# Designing a minibinder against an archaeal nucleotidyltransferase domain

An isoleucine ends the target's chain, just past a short strand that offers backbone hydrogen bonds to a partner. The target is an archaeal nucleotidyltransferase domain-containing protein, and the binder has 86 residues. All structures and binding outcomes here are computed, and none is measured in an assay.

Target: MERHISRMSLILVDWMEKGVSIGSPRFGLEAIKDSERRRLLKELLTILEGFFGEDLVSVVVFGSVARGDAKPSSDTDVLVVARNMPRSMSDRMGIMVKVLMNLEKTETCRELREKGVCTWIQFHPLSIEEAGLNRPIYLDMVEDAVILLDKNGFMKNVFDKLRKRLEELKARRVYLEDGSWFWDLKPDIKRGEVVEI

Starting binder: MSIEEKQERIRELAKRLSPKPMKVINIPLSGDDEVTLVLGMEGNDPSIMAKYKNKDGKAGFLGPGDALSSFSEEILEEIVEDLEKL

Predicted structure:
Amino acid sequence: MERHISRMSLILVDWMEKGVSIGSPRFGLEAIKDSERRRLLKELLTILEGFFGEDLVSVVVFGSVARGDAKPSSDTDVLVVARNMPRSMSDRMGIMVKVLMNLEKTETCRELREKGVCTWIQFHPLSIEEAGLNRPIYLDMVEDAVILLDKNGFMKNVFDKLRKRLEELKARRVYLEDGSWFWDLKPDIKRGEVVEI
Amino acid sequence: MSIEEKQERIRELAKRLSPKPMKVINIPLSGDDEVTLVLGMEGNDPSIMAKYKNKDGKAGFLGPGDALSSFSEEILEEIVEDLEKL
């Protein structure tokens, strides 16, 4: 199955009109356009700080909430980077469930549910070591993410290095008519070439 | 190998080939077509994205859920052959 490529002229128009695709992650709760999700994320950040304390390194919002196109049914994607993150995913999920249980107790969460706004957080918990390597999911973050907390610029530096690498490769987003997009990571790749990111 | 076995072999090879989080691999196909794979890992599972480009320069993009299921058996075999060499 092959997608139609006639969108080249549309891609050019969207690029010029949007200009946003050349930016970097924004910083702070105020960058979250959805005021209801902003309130939810403020509560979440406080709870995460309580559970992780000084071990909490970075909290990054991405996906539709960060882009500003979330629907009431949309969940909220959140990358959590911490020192001493448990090795097993089962133990990480145990912590995240407790975070969600505390979030559910807040008045903000109750108010949002009454309005039909999804309060589910899709967590992406990483150790510092894991987060320091380029990951496919970072392609959704490098331009569109909103960083809520970032000790010593840890994730900012990861995204800056990835952005530089993408620029070296002449990577670009290719937009479709429905507004979705894909990264064309090396448009001038030669036959048989292998490139690491 | 069946189509499904070729797809599974490609996932296995992708997992073996990703010592870093991501690689971009151009696979020349017969007839001057080509596939560019983007290989990475999501947890313990390979993530495979693709760009297909025909001889006329028209391209399609395939996300992680669609890439392998979108290719014909002949393309899957060419991908297996090239990845085996790496």

The binder's first strand runs along target residues 192–197. Substitutions always refer to the binder, and each candidate is made from, and compared with, the best design so far.

## K20I and M22Y

Loop residue K20 has no steady contact, while M22 lies against the target's N134–P136, L139 and I197. Does this candidate exceed, retain or fall short of the starting design's predicted binding?

It falls far short. I20 grazes I197, and Y22 keeps methionine's contacts while adding a hydrogen bond to the R135 backbone. The contacts leave the drop unexplained, though a rigid ring may fit less comfortably than flexible methionine.

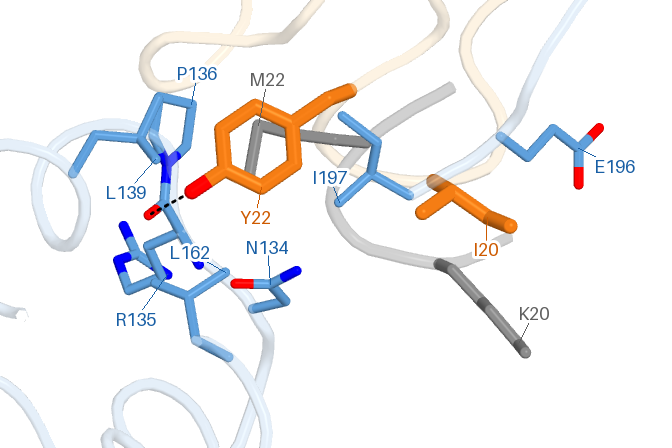
M22Y and K20I near target P136 and I197, with old side chains gray, new ones orange and target residues blue. In every panel, a dashed line is a polar contact in that particular model; the text follows the consensus of the predictions, so the two can differ.

## K23Y and E34Y

K23, on the first strand, forms a salt bridge with target E196; E34, on the second, grazes target R191. Is this pair likely to hurt the interaction?

Yes, predicted binding suffers badly, and the complex has no reliable arrangement. Removing two charges that complement the target may be responsible.

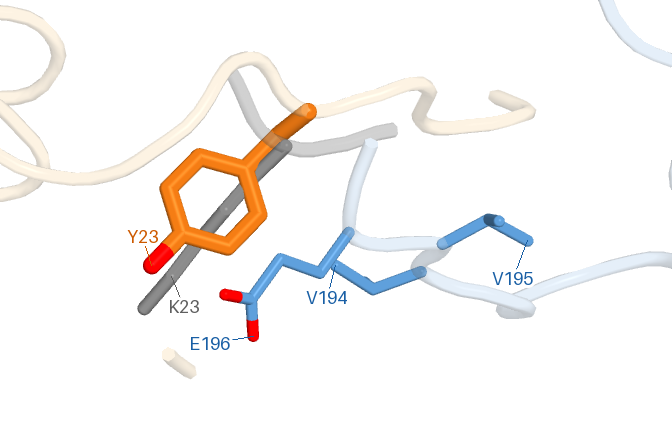
K23Y beside target V194, V195 and E196.

## I25R and E34F

First-strand I25 rests on target V194, and E34 skims R191. Are these substitutions predicted to strengthen or weaken binding?

They are predicted to weaken it greatly, leaving the binder's placement uncertain. Arginine plausibly suits a valine neighbor poorly, but E34F could also contribute.

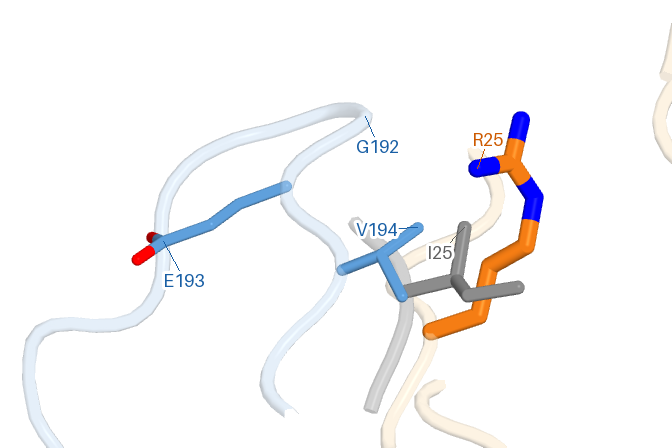
I25R beside target G192, E193 and V194.

## E34K and M49V

E34 brushes target R191, and third-strand M49 brushes target L139. Would a colleague be right to expect poorer binding?

Yes, predicted binding is far poorer, with no dependable pose. Lysine may repel R191. Every E34 replacement shares this outcome, which suggests the acid matters, although none is tested alone.

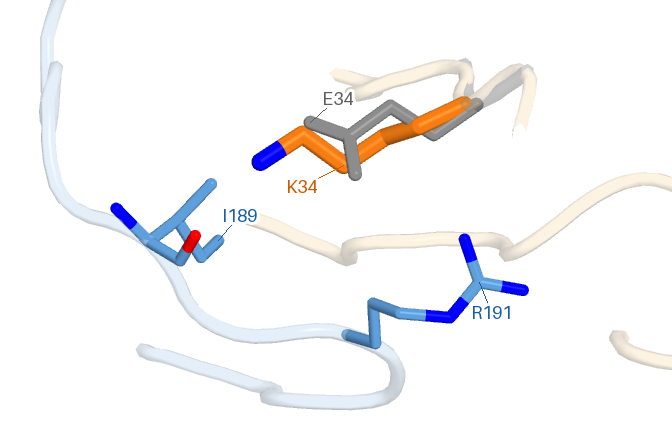
E34K, laid onto the earlier design's pose, near target I189 and R191.

## I25M and F61P

I25 contacts target V194, while fourth-strand F61 covers target V174, F182 and D184. How does this candidate alter the interaction?

The predicted interaction is greatly diminished. M25 still meets V194, but P61 touches L176 and F182, giving up V174 and D184. Proline lacks both the aromatic ring and a backbone NH, so it may spoil the packing and the strand together.

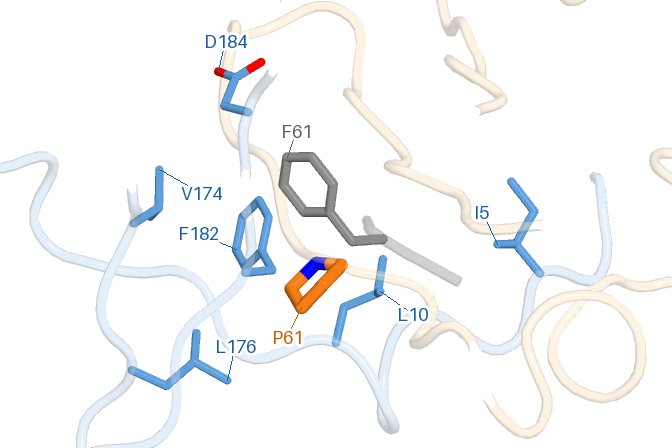
F61P near target V174, L176, F182 and D184.

## G40V and G43L

Second-strand G40 lies lightly against target P136, and loop residue G43 against target R135. Does predicted binding rise, hold or fall?

It falls steeply. V40 presses on P136, L43 reaches target L126, and binder E42 trades its hydrogen bond to I137 for a salt bridge with R135. Valine may crowd a spot where only glycine fits.

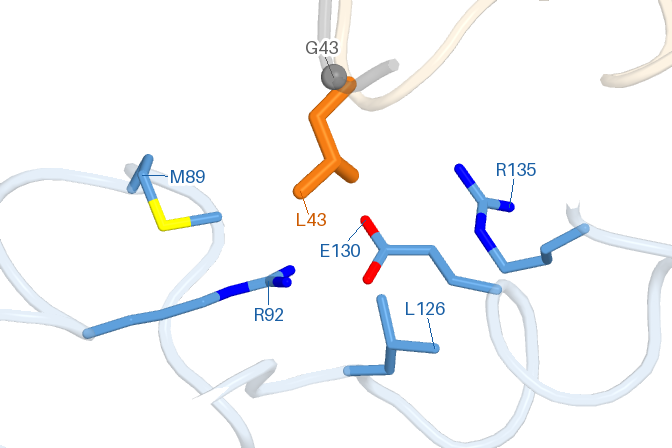
G43L near target L126, E130 and R135.

## I25L and E42I

I25 sits on target V194; second-strand E42 contacts target P136 and hydrogen-bonds to the I137 backbone. Might these changes hurt binding?

No, predicted binding stays about the same, and the starting design remains the best. L25 preserves the nonpolar contact, while I42 only grazes P136. The glutamate's hydrogen bond appears dispensable.

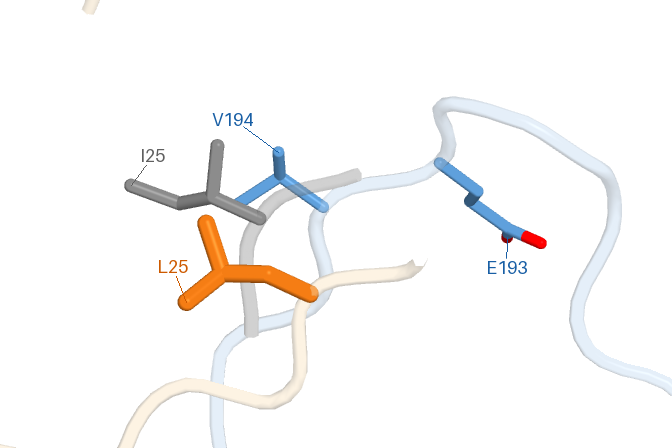
I25L beside target E193 and V194.

## N26V and L62A

First-strand N26 lies along target I189–G192 and hydrogen-bonds to the backbone of G192 and E193. Fourth-strand L62 skims target F182. Is stronger or weaker binding predicted?

Weaker binding is predicted. A62 still skims F182, but V26 loses the hydrogen bonds, including those made through its own backbone. Asparagine's polar side chain may help hold the two strands together.

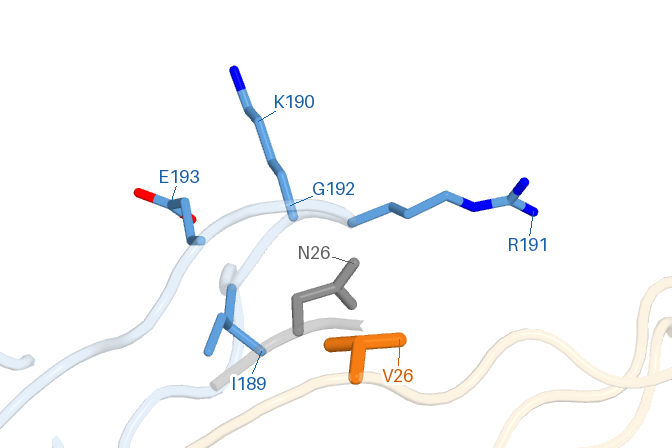
N26V beside target residues I189 through E193.

## L62F and G63D

L62 and the adjacent loop residue G63 both touch target F182 lightly. Is it true that this candidate binds more poorly?

No, it is predicted to bind more strongly and becomes the best design so far. Both new residues graze F182, and F62 also brushes target S9. Such faint contacts do not explain the gain.

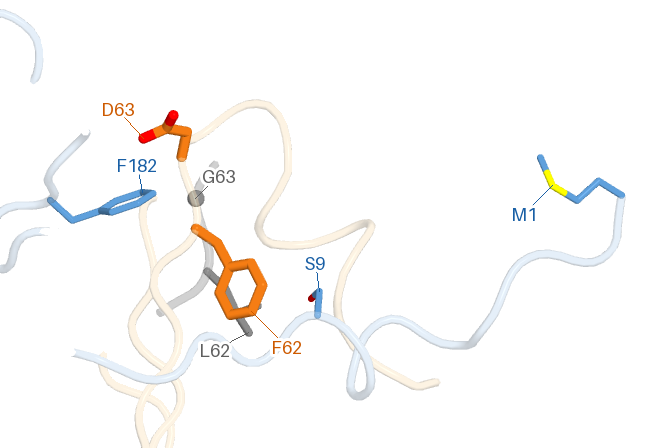
L62F and G63D near target M1, S9 and F182.

## T36F and G60I

In this design, second-strand T36 grazes target I189, and fourth-strand G60 grazes target L10 and I11. What happens to the interaction?

It is predicted to weaken sharply. F36 settles against I189 and I60 against L10, but binder P21 loses I197, M22 loses N134, and K23 loses its salt bridge. The added bulk may shift the binder along the site.

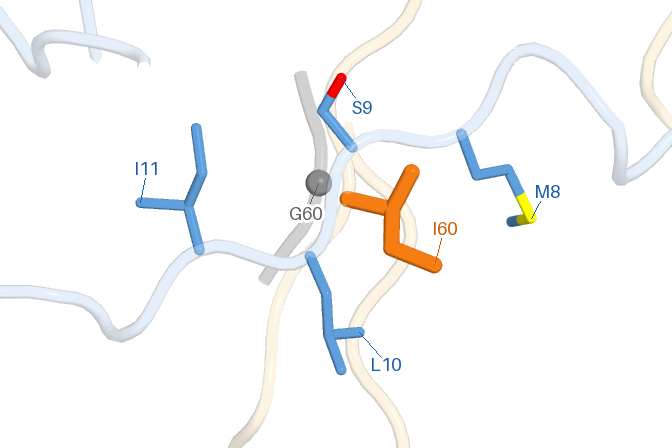
G60I beside target residues M8 through I11.

## V24I and D63G

First-strand V24 nestles among target L185, I189 and I197, with a backbone bond to V195; D63 skims F182. Does this candidate retain the predicted binding of the best design so far?

It roughly does, and is not carried forward. I24 keeps valine's contacts, as suits a similar branched side chain. D63 seems inessential, unless the two substitutions offset each other.

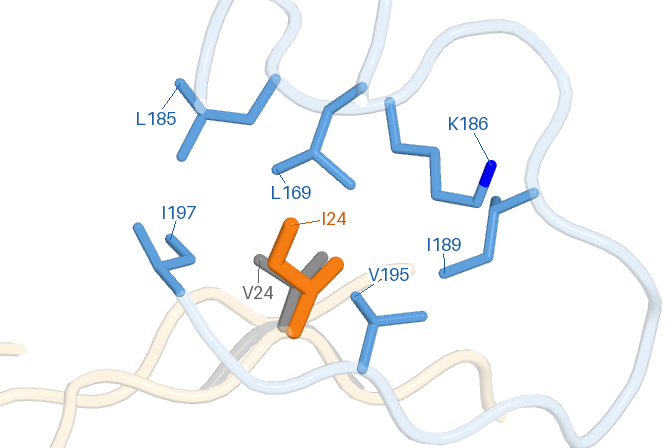
V24I among target L185, I189, V195 and I197.

## V24F and P28V

V24 occupies that same nonpolar pocket, and first-strand P28 rests on target R191 and G192. Is this pair likely to hurt?

Yes, predicted binding drops a long way. F24 reaches further, to L169 and K186, but V28 loses G192, and binder N26 and L29 lose backbone bonds to G192 and R191. An oversized ring or the missing proline could disturb the strand pairing.

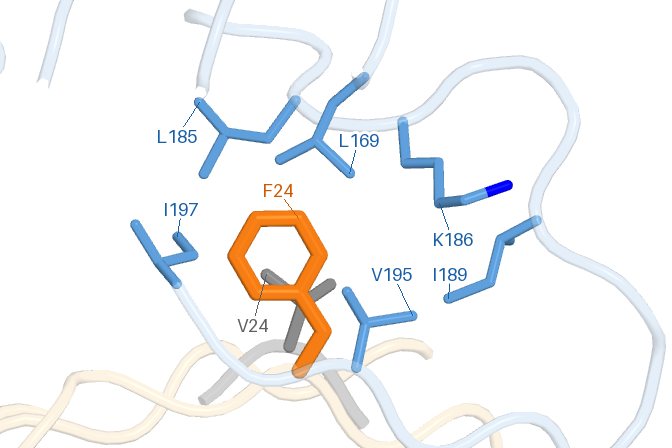
V24F among target L169, L185, K186, I189 and I197.

## P21K and V24I

Loop residue P21 lies against target E196 and I197, while V24 contacts L185, I189 and I197. Does predicted binding strengthen or weaken?

It strengthens, making this the best design so far. K21 takes over the E196 salt bridge from K23, and I24 keeps the pocket contacts. Since V24I brings no gain when paired with D63G, lysine is the likelier contributor, though it is not isolated.

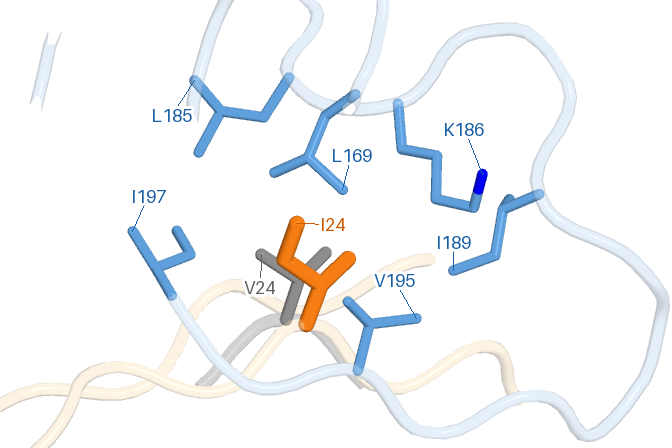
V24I beside target L185, I189 and I197.

## K58N and G65K

Fourth-strand K58 leans on target L10, and loop residue G65 has no lasting contact. Should a colleague expect poorer binding here?

No, predicted binding is comparable, and neither change is kept. N58 grazes target L12, and K65 finds no steady partner. Both positions seem peripheral.

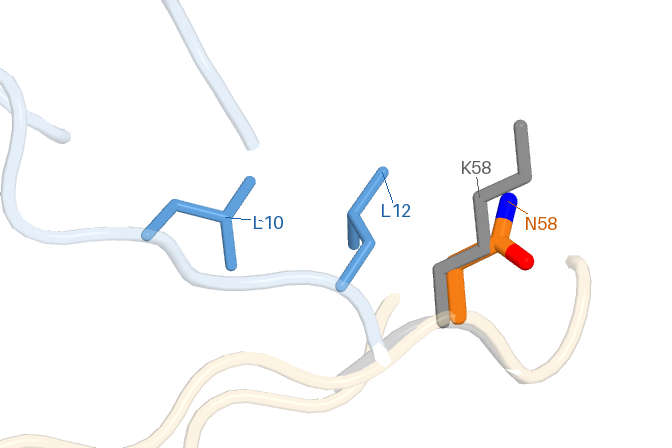
K58N near target L10 and L12.

## I24V and G60V

I24 fills the pocket by target L185, I189 and I197, while G60 skims target M8–L10. How is the interaction altered?

The predicted interaction is essentially unaltered, so the candidate is set aside. V24 keeps the pocket contacts and V60 meets L10. Apparently position 24 accepts either branched residue, and position 60 has room for a modest side chain.

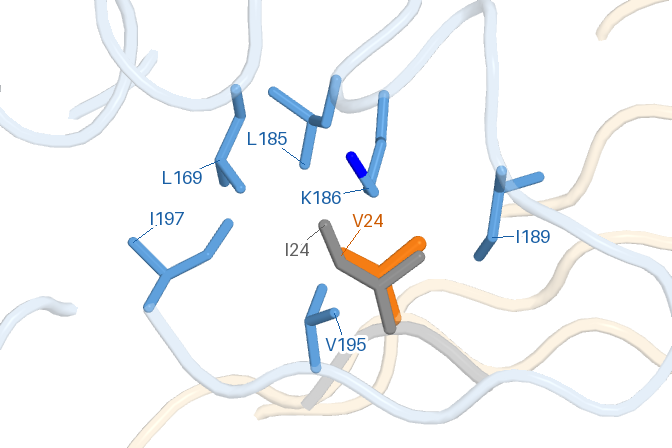
I24V among target L185, I189, V195 and I197.

## D32E and E42I

Second-strand D32 makes a backbone hydrogen bond to target R191; E42 contacts target P136 and I137 and bonds to the I137 backbone. Is predicted binding exceeded, retained or reduced?

It is retained, leaving the best design so far in place. E32 loses steady contact, while I42 lies against P136 and I137. Neither lost hydrogen bond seems necessary.

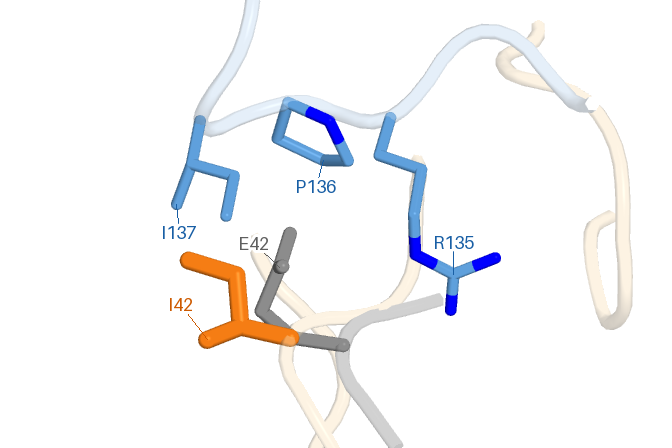
E42I beside target R135, P136 and I137.

## D33E and G43L

Second-strand D33 bonds through its backbone to target R191, and G43 brushes target R135. Could these substitutions hurt?

Predicted binding stays about level, and they are not adopted. E33 keeps the bond and the charge, while L43 reaches target L126 and E130. Leucine being tolerated here points to G40V as the likelier cause of the earlier drop.

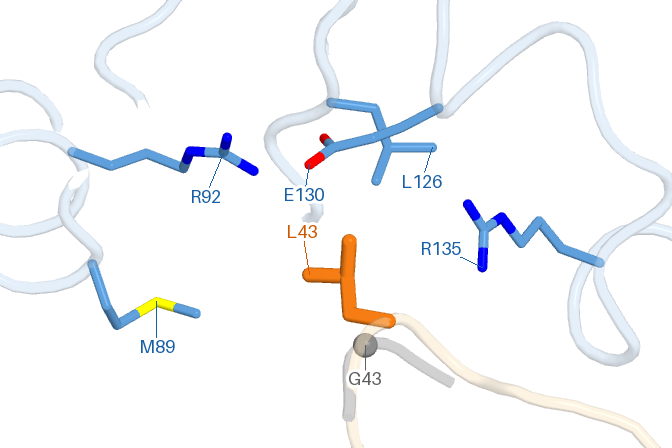
G43L beside target L126, E130 and R135.

## D32N and D66A

D32 has its backbone bond to target R191, while loop residue D66 has no steady partner. Does removing these charges strengthen or weaken predicted binding?

It does neither appreciably, and the candidate is not kept. N32 only grazes R191, and A66 still makes no steady contact, suggesting that neither charge is needed.

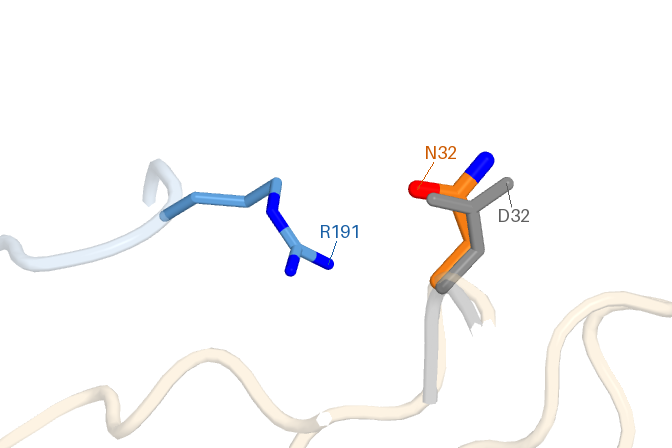
D32N near target R191.

## What this target wants from a binder

The best design overall carries P21K, V24I, L62F and G63D. It is predicted to bind better than the starting design, with a confidently modelled interface.

Final binder: MSIEEKQERIRELAKRLSPKKMKIINIPLSGDDEVTLVLGMEGNDPSIMAKYKNKDGKAGFFDPGDALSSFSEEILEEIVEDLEKL

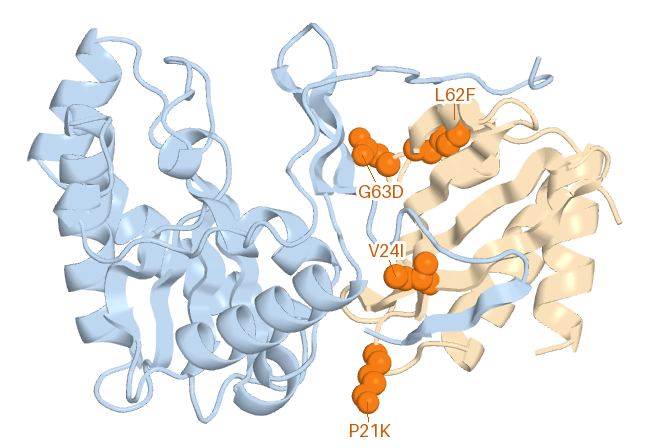
The final complex, with the target pale blue, the binder pale orange and side chains changed from the start as orange spheres.

The predictions favor a binder strand paired with the target's last residues through the backbones of positions 22, 24 and 26. They favor methionine at 22, valine or isoleucine at 24, isoleucine or leucine at 25, asparagine at 26 and proline at 28. Around this strand, they prefer lysines at 21 and 23 near target E196, glutamate at 34 near R191, and phenylalanines at 61 and 62, with F61 covering V174 and F182. Positions 32, 42, 43, 58, 65 and 66 appear more forgiving.

The predictions argue against aromatic rings at 22, 24 and 36, added bulk at 40, proline at 61 and replacing E34, although each is tested only alongside another substitution. Extra contacts often accompany weaker predicted binding, so the side chains to prefer are those that fit without disturbing the strand pairing.